# Reading a nanobody interface, one step at a time

The starting design is a nanobody (VHH) modelled against a transcriptional regulator from Halorubellus.

Target sequence: MSPDVSDLSLEKRVVLLGLASLEAEDGTPAHAPRVRRSCSERVAPHSEAVVGTLDEATVARALNELDASGHVDRVTPDTTSAVGKGRPEFALAAPTDAALSALGDDDALADAVDAVRDAT

Starting nanobody: QVQLQESGGGLVQAGESLRLSCAASGGTSSINVMGWFRQAPGKEREFVASIRLSTGSSYAMDFVKGRFTISRDNSKNTLYLQMNSLKPEDTAVYYCAAGRGYARSGPAEKYDYWGQGTQVTVSS

Co-folded model of the target and the binder:
């Protein structure tokens, strides 16, 4: 059964797809700047509804909210020092293909999802 | 080369429990995800549950959620699947799989290493 993304805002769905694109290429866990770059480079070109204006603070907030709602896992390498300087990193909670299927049901993102699948 | 060996399958009655084990050996430091798949006769292999080894974060599909629990014994490189309240539709060959990437993937071709499988048969 695919994860339920129907209650997520478009911003959160875009961020989730940007993370899924990275994970499909074994690029997770990823921090917010890398996810932002994925959104601008891999999602926005394939969706007219997506504007290329997501800033890093918006992406970071979306990732934390997605973690809180169970759509992503916050993943911190065990080598993080006791002084705690590592940035939060994230990976999908669900299997990549289940997340892509759920996101692809949204007409606004369907072409972007197809592009992510074709690239893998 | 990583090798995976499942055990613990068998024939049980509906409502009973089984615990599957998967022993991992050989070069396991490169593995980031381990999980269980199952395949009933004439059907495609389907993803059941996985665990990320670095964090212990687990995910299980809704059709087994609340009945199956995935876990790992870090000291023994052993993955477990505790299967409770078994139903006839759980009858399948169960496979242990491992991947070097962080992705949990439903498509079986995304996993690098596989066990031979262990049969679970649940009679009514």
């Amino acid at each position: 059964m695919s994860p339920d993304v129907s209650d997520l805002s478009l911003e959160k769905r875009v961020v989730l797809l940007g993370l899924a694109s990275l994970e499909a290429e074994d690029g997770t866990p990823a921090h917010a700047p890398r996810v932002r770059r994925s959104c601008s480079e891999r999602v926005a070109p394939h969706s007219e509804a997506v504007v290329g204006t997501l800033d890093e603070a918006t992406v970071a907030r979306a990732l934390n909210e997605l973690d809180a709602s169970g759509h992503v896992d916050r993943v911190t390498p065990d080598t993080t020092s006791a002084v705690g300087k590592g940035r939060p990193e994230f990976a999908l909670a669900a299997p990549t293909d289940a997340a892509l299927s759920a996101l692809g049901d949204d007409d606004a993102l369907a072409d972007a999802v197809d592009a992510v699948r074709d690239a893998t | 080369q990583v090798q995976l060996q499942e055990s613990g399958g068998g024939l049980v009655q509906a409502g009973e429990s089984l615990r599957l084990s998967c022993a991992a050996s050989g070069g396991t430091s490169s593995i980031n995800v381990m999980g269980w798949f199952r395949q009933a006769p004439g059907k495609e292999r389907e993803f059941v549950a996985s665990i990320r080894l670095s964090t212990g974060s687990s995910y299980a599909m809704d059709f087994v959620k609340g009945r199956f629990t995935i876990s790992r014994d870090n000291s023994k490189n052993t993955l477990y699947l505790q299967m409770n309240s078994l139903k006839p539709e759980d009858t399948a060959v169960y496979y242990c799989a491992a991947g070097r990437g962080y992705a949990r993937s439903g498509p079986a071709e995304k996993y690098d290493y596989w066990g031979q499988g262990t049969q679970v048969t649940v009679s009514s």

Numbering is sequential along each chain, not by an antibody scheme. All structures and outcomes here are model predictions, so experiments might show different effects on binding.

The binder's CDR2 loop lies against the target's strand residues Asp73, Val75 and Leu92 and reaches helical Glu23. CDR3 meets the target's loops at Thr28–Pro29 and Ala93–Pro95, then the helix at Thr96 and Asp97. Framework residues touch the target's Met1 and Pro95.

Each step alters the best binder so far, called the parent, and is compared with it. Substitutions are always in the binder, and the residues they contact belong to the target.

## Step 1

Q: Ser57 in CDR2 hydrogen-bonds to the target's Asp73. What does Ser57→Arg do?

A: The variant ranks lower, and the model cannot place it reliably. Although arginine complements aspartate in charge, it is probably too long for this spot. Ser57 stays.

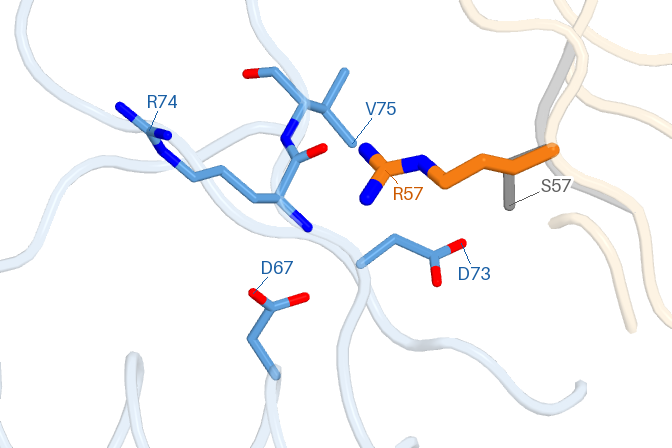
Ser57→Arg, laid onto the parent's pose near Asp73 and Arg74, with the old side chain gray, the new one orange and target residues blue. Dashes in these pictures mark polar contacts in a single prediction; only those that persist from model to model count as bonds in the text.

## Step 2

Q: Tyr59 in CDR2 rests on the target's Ala93–Pro95. Arg104 in CDR3 forms a salt bridge with Asp73 and contacts Ala93, Pro95 and Thr96. How do Tyr59→Trp and Arg104→Gln fare together?

A: The pair ranks higher and makes the new parent. Tryptophan's broader ring covers Met1–Pro3, Ala94 and Pro95. Glutamine loses the salt bridge but keeps hydrogen bonds to the backbone of Ala93 and Thr96, while the binder's Thr55 gains one to Asp73. Neither substitution can be credited alone.

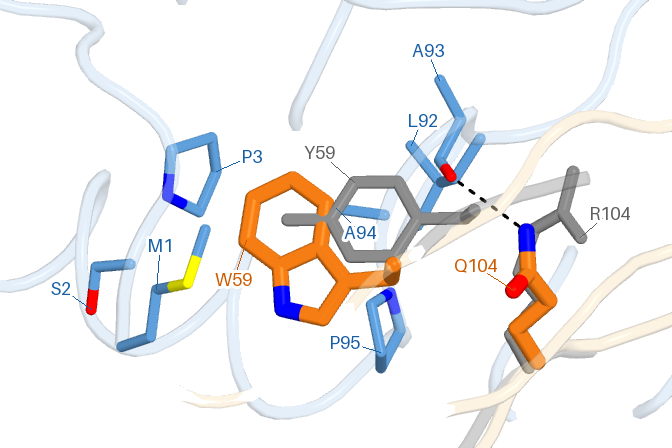
Tyr59→Trp and Arg104→Gln beside Met1–Pro3 and Leu92–Pro95.

## Step 3

Q: Ser57 still hydrogen-bonds to the target's Asp73. What about Ser57→Thr?

A: Threonine ranks higher and is kept. It preserves the bond and also nestles against Asp73 and Ala93, suggesting that its extra methyl fills a small gap.

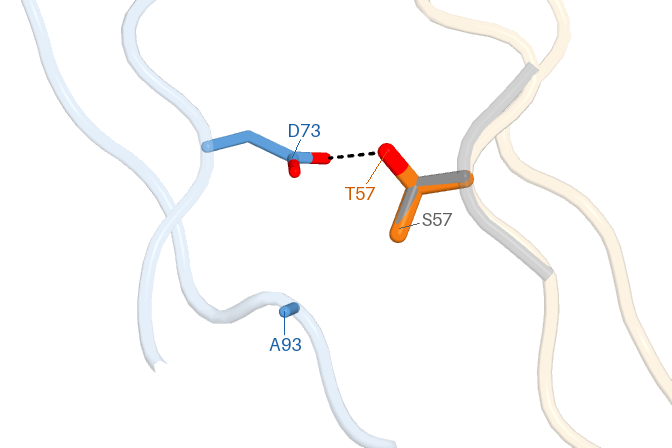
Ser57→Thr beside Asp73 and Ala93.

## Step 4

Q: Thr57 bonds to the target's Asp73 and touches Ala93. What follows from Thr57→Asn?

A: The design ranks far lower, so Thr57 remains. Asparagine still touches Asp73 but bonds to the backbone of Ala93 instead, and the binder's Gln104 leaves Pro95. The flat amide may fit worse than threonine's compact branch.

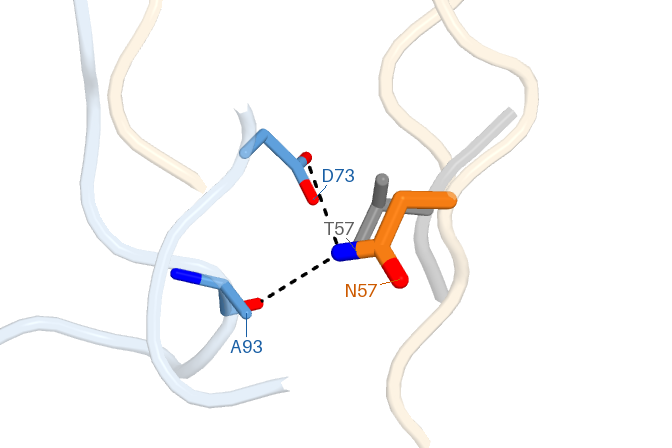
Thr57→Asn beside Asp73 and Ala93.

## Step 5

Q: Gly106 in CDR3 only grazes the target's Pro95. What does Gly106→Thr bring?

A: It ranks higher and joins the parent. Threonine lies against Pro95 and Asp97, hydrogen-bonding to the latter through both backbone and side chain. These additions appear to outweigh a few contacts lost elsewhere.

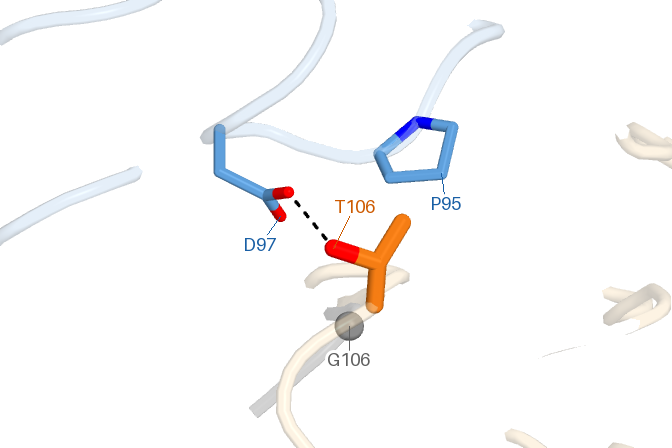
Gly106→Thr beside Pro95 and Asp97.

## Step 6

Q: Arg52 in CDR2 forms salt bridges with the target's Glu23 and Asp73 and bonds to the backbone of Leu92. What happens with Arg52→Met?

A: This ranks far lower, with no dependable binding pose predicted. Methionine is long but offers neither charge nor hydrogen-bond donors, which this acidic site seems to need. Arg52 stays.

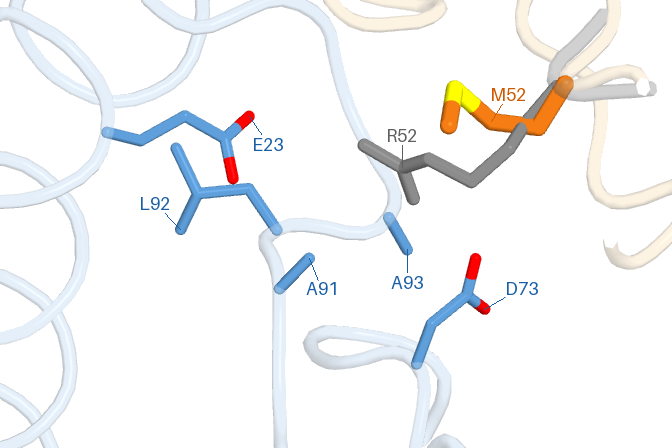
Arg52→Met, laid onto the parent's pose near Glu23, Asp73 and Leu92.

## Step 7

Q: Gln104 bonds to the backbone of the target's Ala93 and Thr96 and touches Pro95, while neighbouring Ser105 just brushes Pro95 and Asp97. What do Gln104→Leu and Ser105→Ala do?

A: The ranking is about level, and the parent stands. Leucine sits along Ala93–Pro95, and alanine makes no lasting contact. Nonpolar packing may offset the lost hydrogen bonds and the loss of Arg52's bridge to the target's Glu23.

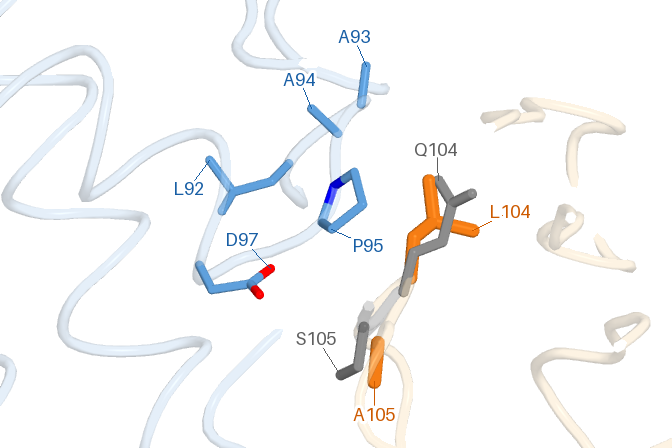
Gln104→Leu and Ser105→Ala near Leu92–Pro95 and Asp97.

## Step 8

Q: Thr55 in CDR2 hydrogen-bonds to the target's Asp73. How does Thr55→Ile compare?

A: Isoleucine ranks lower and is dropped. It touches Asp73 without bonding, and the binder's Pro107 loses contact with Asp97. The carboxylate probably prefers a hydroxyl neighbour here.

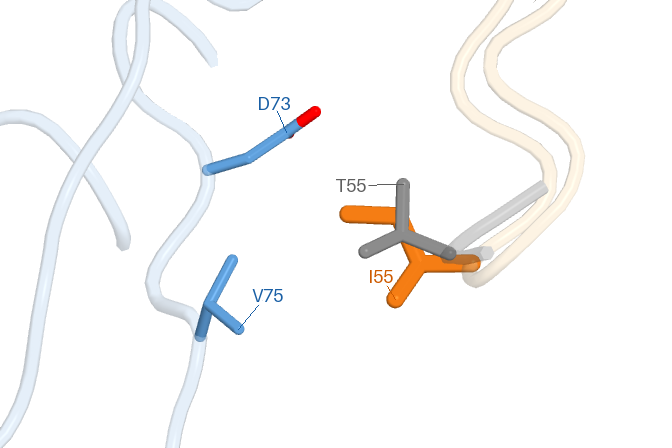
Thr55→Ile near Asp73 and Val75.

## Step 9

Q: Thr57 also hydrogen-bonds to the target's Asp73, besides touching Ala93. What about Thr57→Val?

A: The two rank about the same, and threonine stays. Valine, nearly identical in shape, fits against both residues without the bond. At this position shape seems to matter more than the hydroxyl.

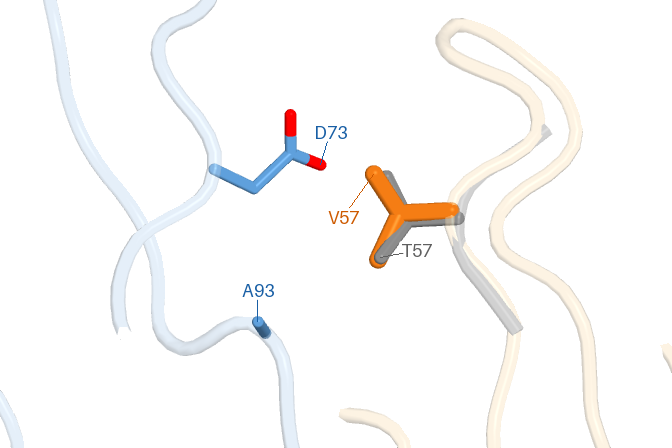
Thr57→Val beside Asp73 and Ala93.

## Step 10

Q: In CDR3, Tyr102 leans on the target's Pro29 and Ala91, and Thr106 touches Pro95 and bonds to Asp97. What comes of Tyr102→Asn with Thr106→Val?

A: Together they rank far lower, and both are discarded. Asparagine trades the ring's contacts for hydrogen bonds with Asp26 and Thr28. Valine keeps Pro95 and the backbone bond to Asp97 but loses the side-chain bond. Either loss could be responsible.

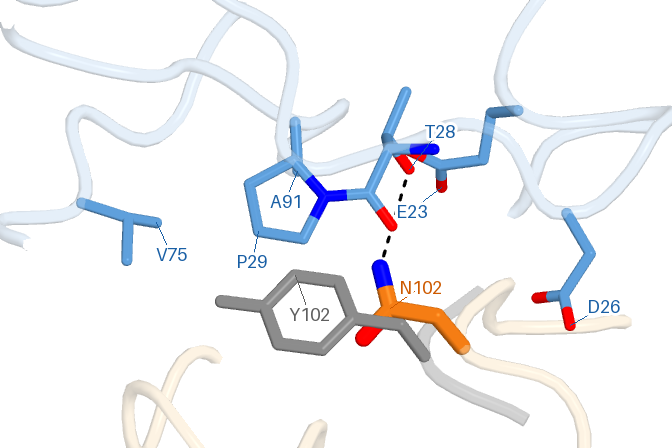
Tyr102→Asn near Asp26, Thr28, Pro29 and Ala91.

## Step 11

Q: Arg52 links the target's Glu23, Asp73 and Leu92. What does Arg52→Ile do?

A: The variant ranks far lower and is set aside. Isoleucine finds no stable partner, the binder shifts, and its Gln104 loses the backbone bond to the target's Thr96. As with methionine, a nonpolar side chain apparently cannot anchor this site.

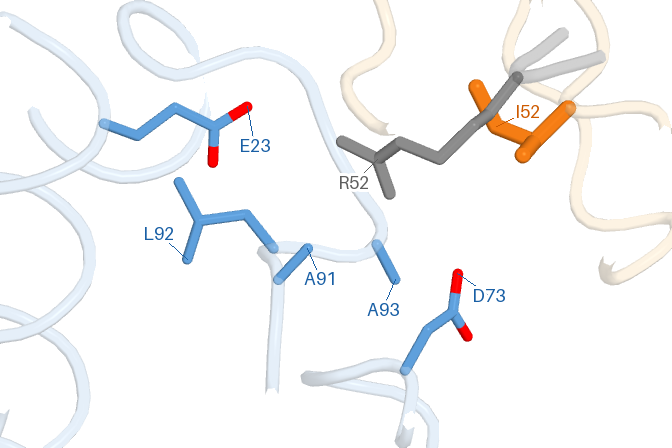
Arg52→Ile near Glu23, Asp73 and Leu92.

## Step 12

Q: Thr57 sits against the target's Asp73 and Ala93, bonding to the former. How does Thr57→Tyr fare?

A: Tyrosine ranks far lower, leaving the parent unchanged. It touches both residues without the bond, and the binder's Met61 parts from Met1. Since valine manages without that bond, bulk is the likelier problem.

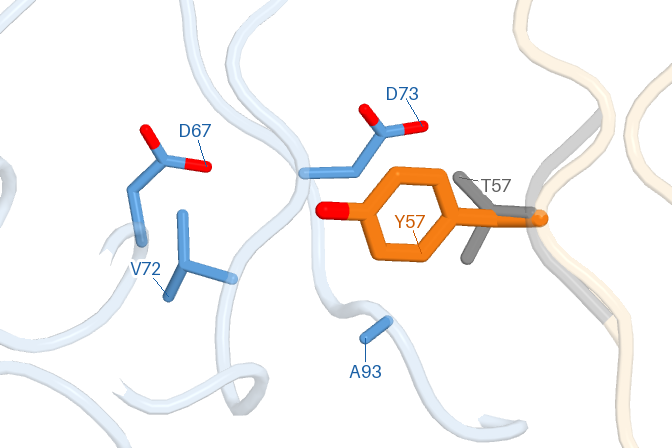
Thr57→Tyr near Val72, Asp73 and Ala93.

## Step 13

Q: Ala103 in CDR3 touches the target's Glu23. What is the effect of Ala103→Ser?

A: Serine ranks lower, so alanine stays. It keeps the Glu23 contact and adds a hydrogen bond to Thr96, so the contacts do not explain the drop.

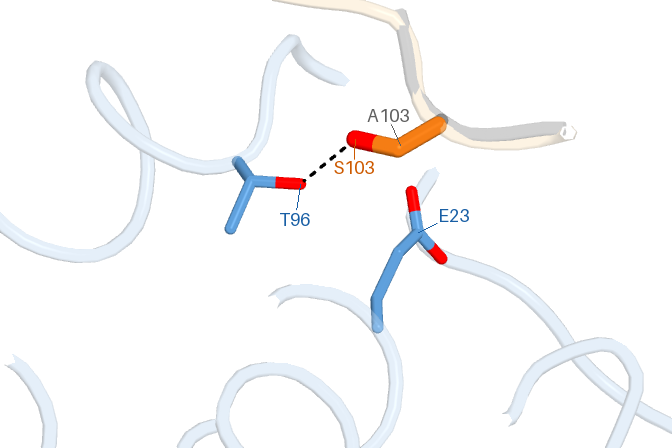
Ala103→Ser beside Glu23 and Thr96.

## Step 14

Q: Thr57 contacts the target's Asp73 and Ala93, and Thr106 contacts Pro95 and Asp97. What happens with Thr57→His and Thr106→Gln?

A: The combination ranks far lower and is not kept. Histidine retains threonine's contacts, but glutamine lets go of Asp97, and the binder's Arg52 loses its bridge to Glu23. Crowding at 57, the lost Asp97 bonds, or both may be the cause.

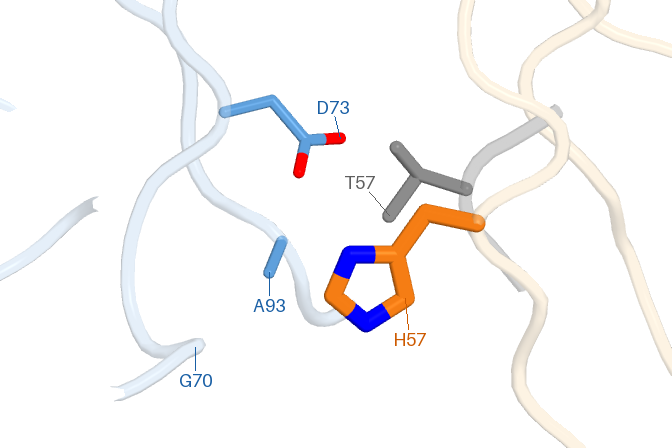
Thr57→His near Gly70, Asp73 and Ala93.

## Step 15

Q: In CDR3, Gly101 has no lasting target contact, and Ser105 only skims the target's Pro95 and Asp97. What do Gly101→Arg and Ser105→Ala bring?

A: This design ranks higher and becomes the parent. Arginine reaches Asp26 and forms a salt bridge, while alanine remains marginal to the interface. The bridge is a plausible reason, though neither substitution is tested alone.

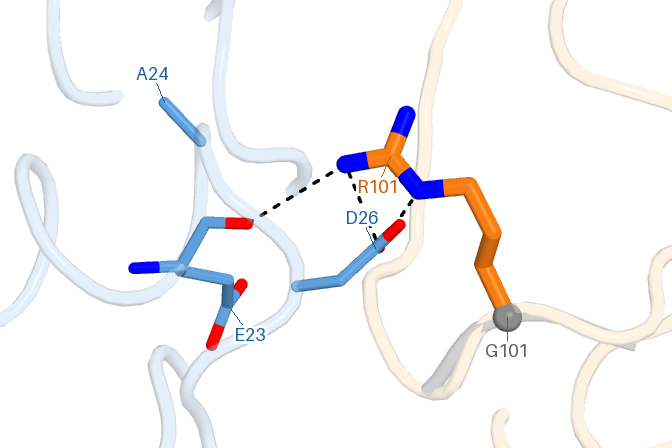
Gly101→Arg near Glu23, Ala24 and Asp26.

## Step 16

Q: Trp59 covers the target's Met1–Pro3, Ala94 and Pro95. What does reverting with Trp59→Tyr do?

A: The ranking barely moves, and tryptophan is retained. Tyrosine rests on Pro3, Ala94 and Pro95 and hydrogen-bonds to the backbone of Met1. Either ring seems adequate, so tryptophan may not have driven the gain in step 2.

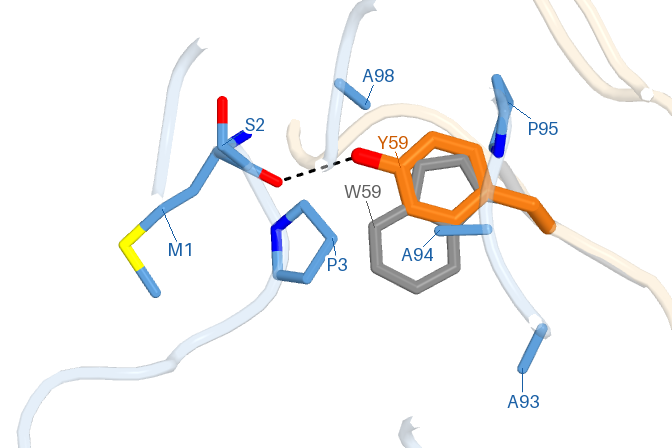
Trp59→Tyr beside Met1–Pro3 and Ala93–Pro95.

## The resulting design

The best design comes from step 15, carrying Ser57→Thr, Tyr59→Trp, Gly101→Arg, Arg104→Gln, Ser105→Ala and Gly106→Thr. It ranks far higher than the start, with a confidently predicted interface.

Final sequence: QVQLQESGGGLVQAGESLRLSCAASGGTSSINVMGWFRQAPGKEREFVASIRLSTGTSWAMDFVKGRFTISRDNSKNTLYLQMNSLKPEDTAVYYCAAGRRYAQATPAEKYDYWGQGTQVTVSS

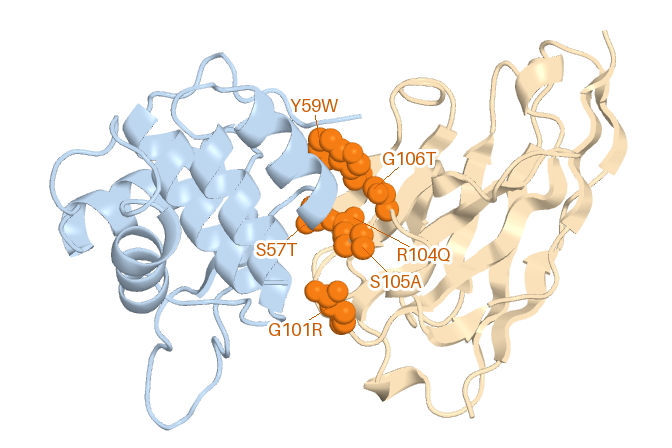
The final complex, with the target pale blue, the binder pale orange and side chains that differ from the start as orange spheres.

## What this target wants

The predictions favor meeting the target's acidic residues with well-placed charges and hydroxyls. Around the target's Asp73, the binder does best with arginine at 52, which also bonds to the backbone of Leu92, threonine at 55, and a small branched residue, threonine or valine, at 57. Threonine at 106 suits the target's Asp97, and arginine at 101 probably helps at Asp26.

The target's proline-bearing loops appear to suit rings: tryptophan or tyrosine at binder position 59 and, less certainly, tyrosine at 102. Position 104 seems to accept glutamine or leucine, while 103 prefers alanine to serine.

The predictions argue against nonpolar replacements at 52 or 55, and against asparagine or bulky side chains at 57. An added hydrogen bond or opposite charge does not by itself improve a design.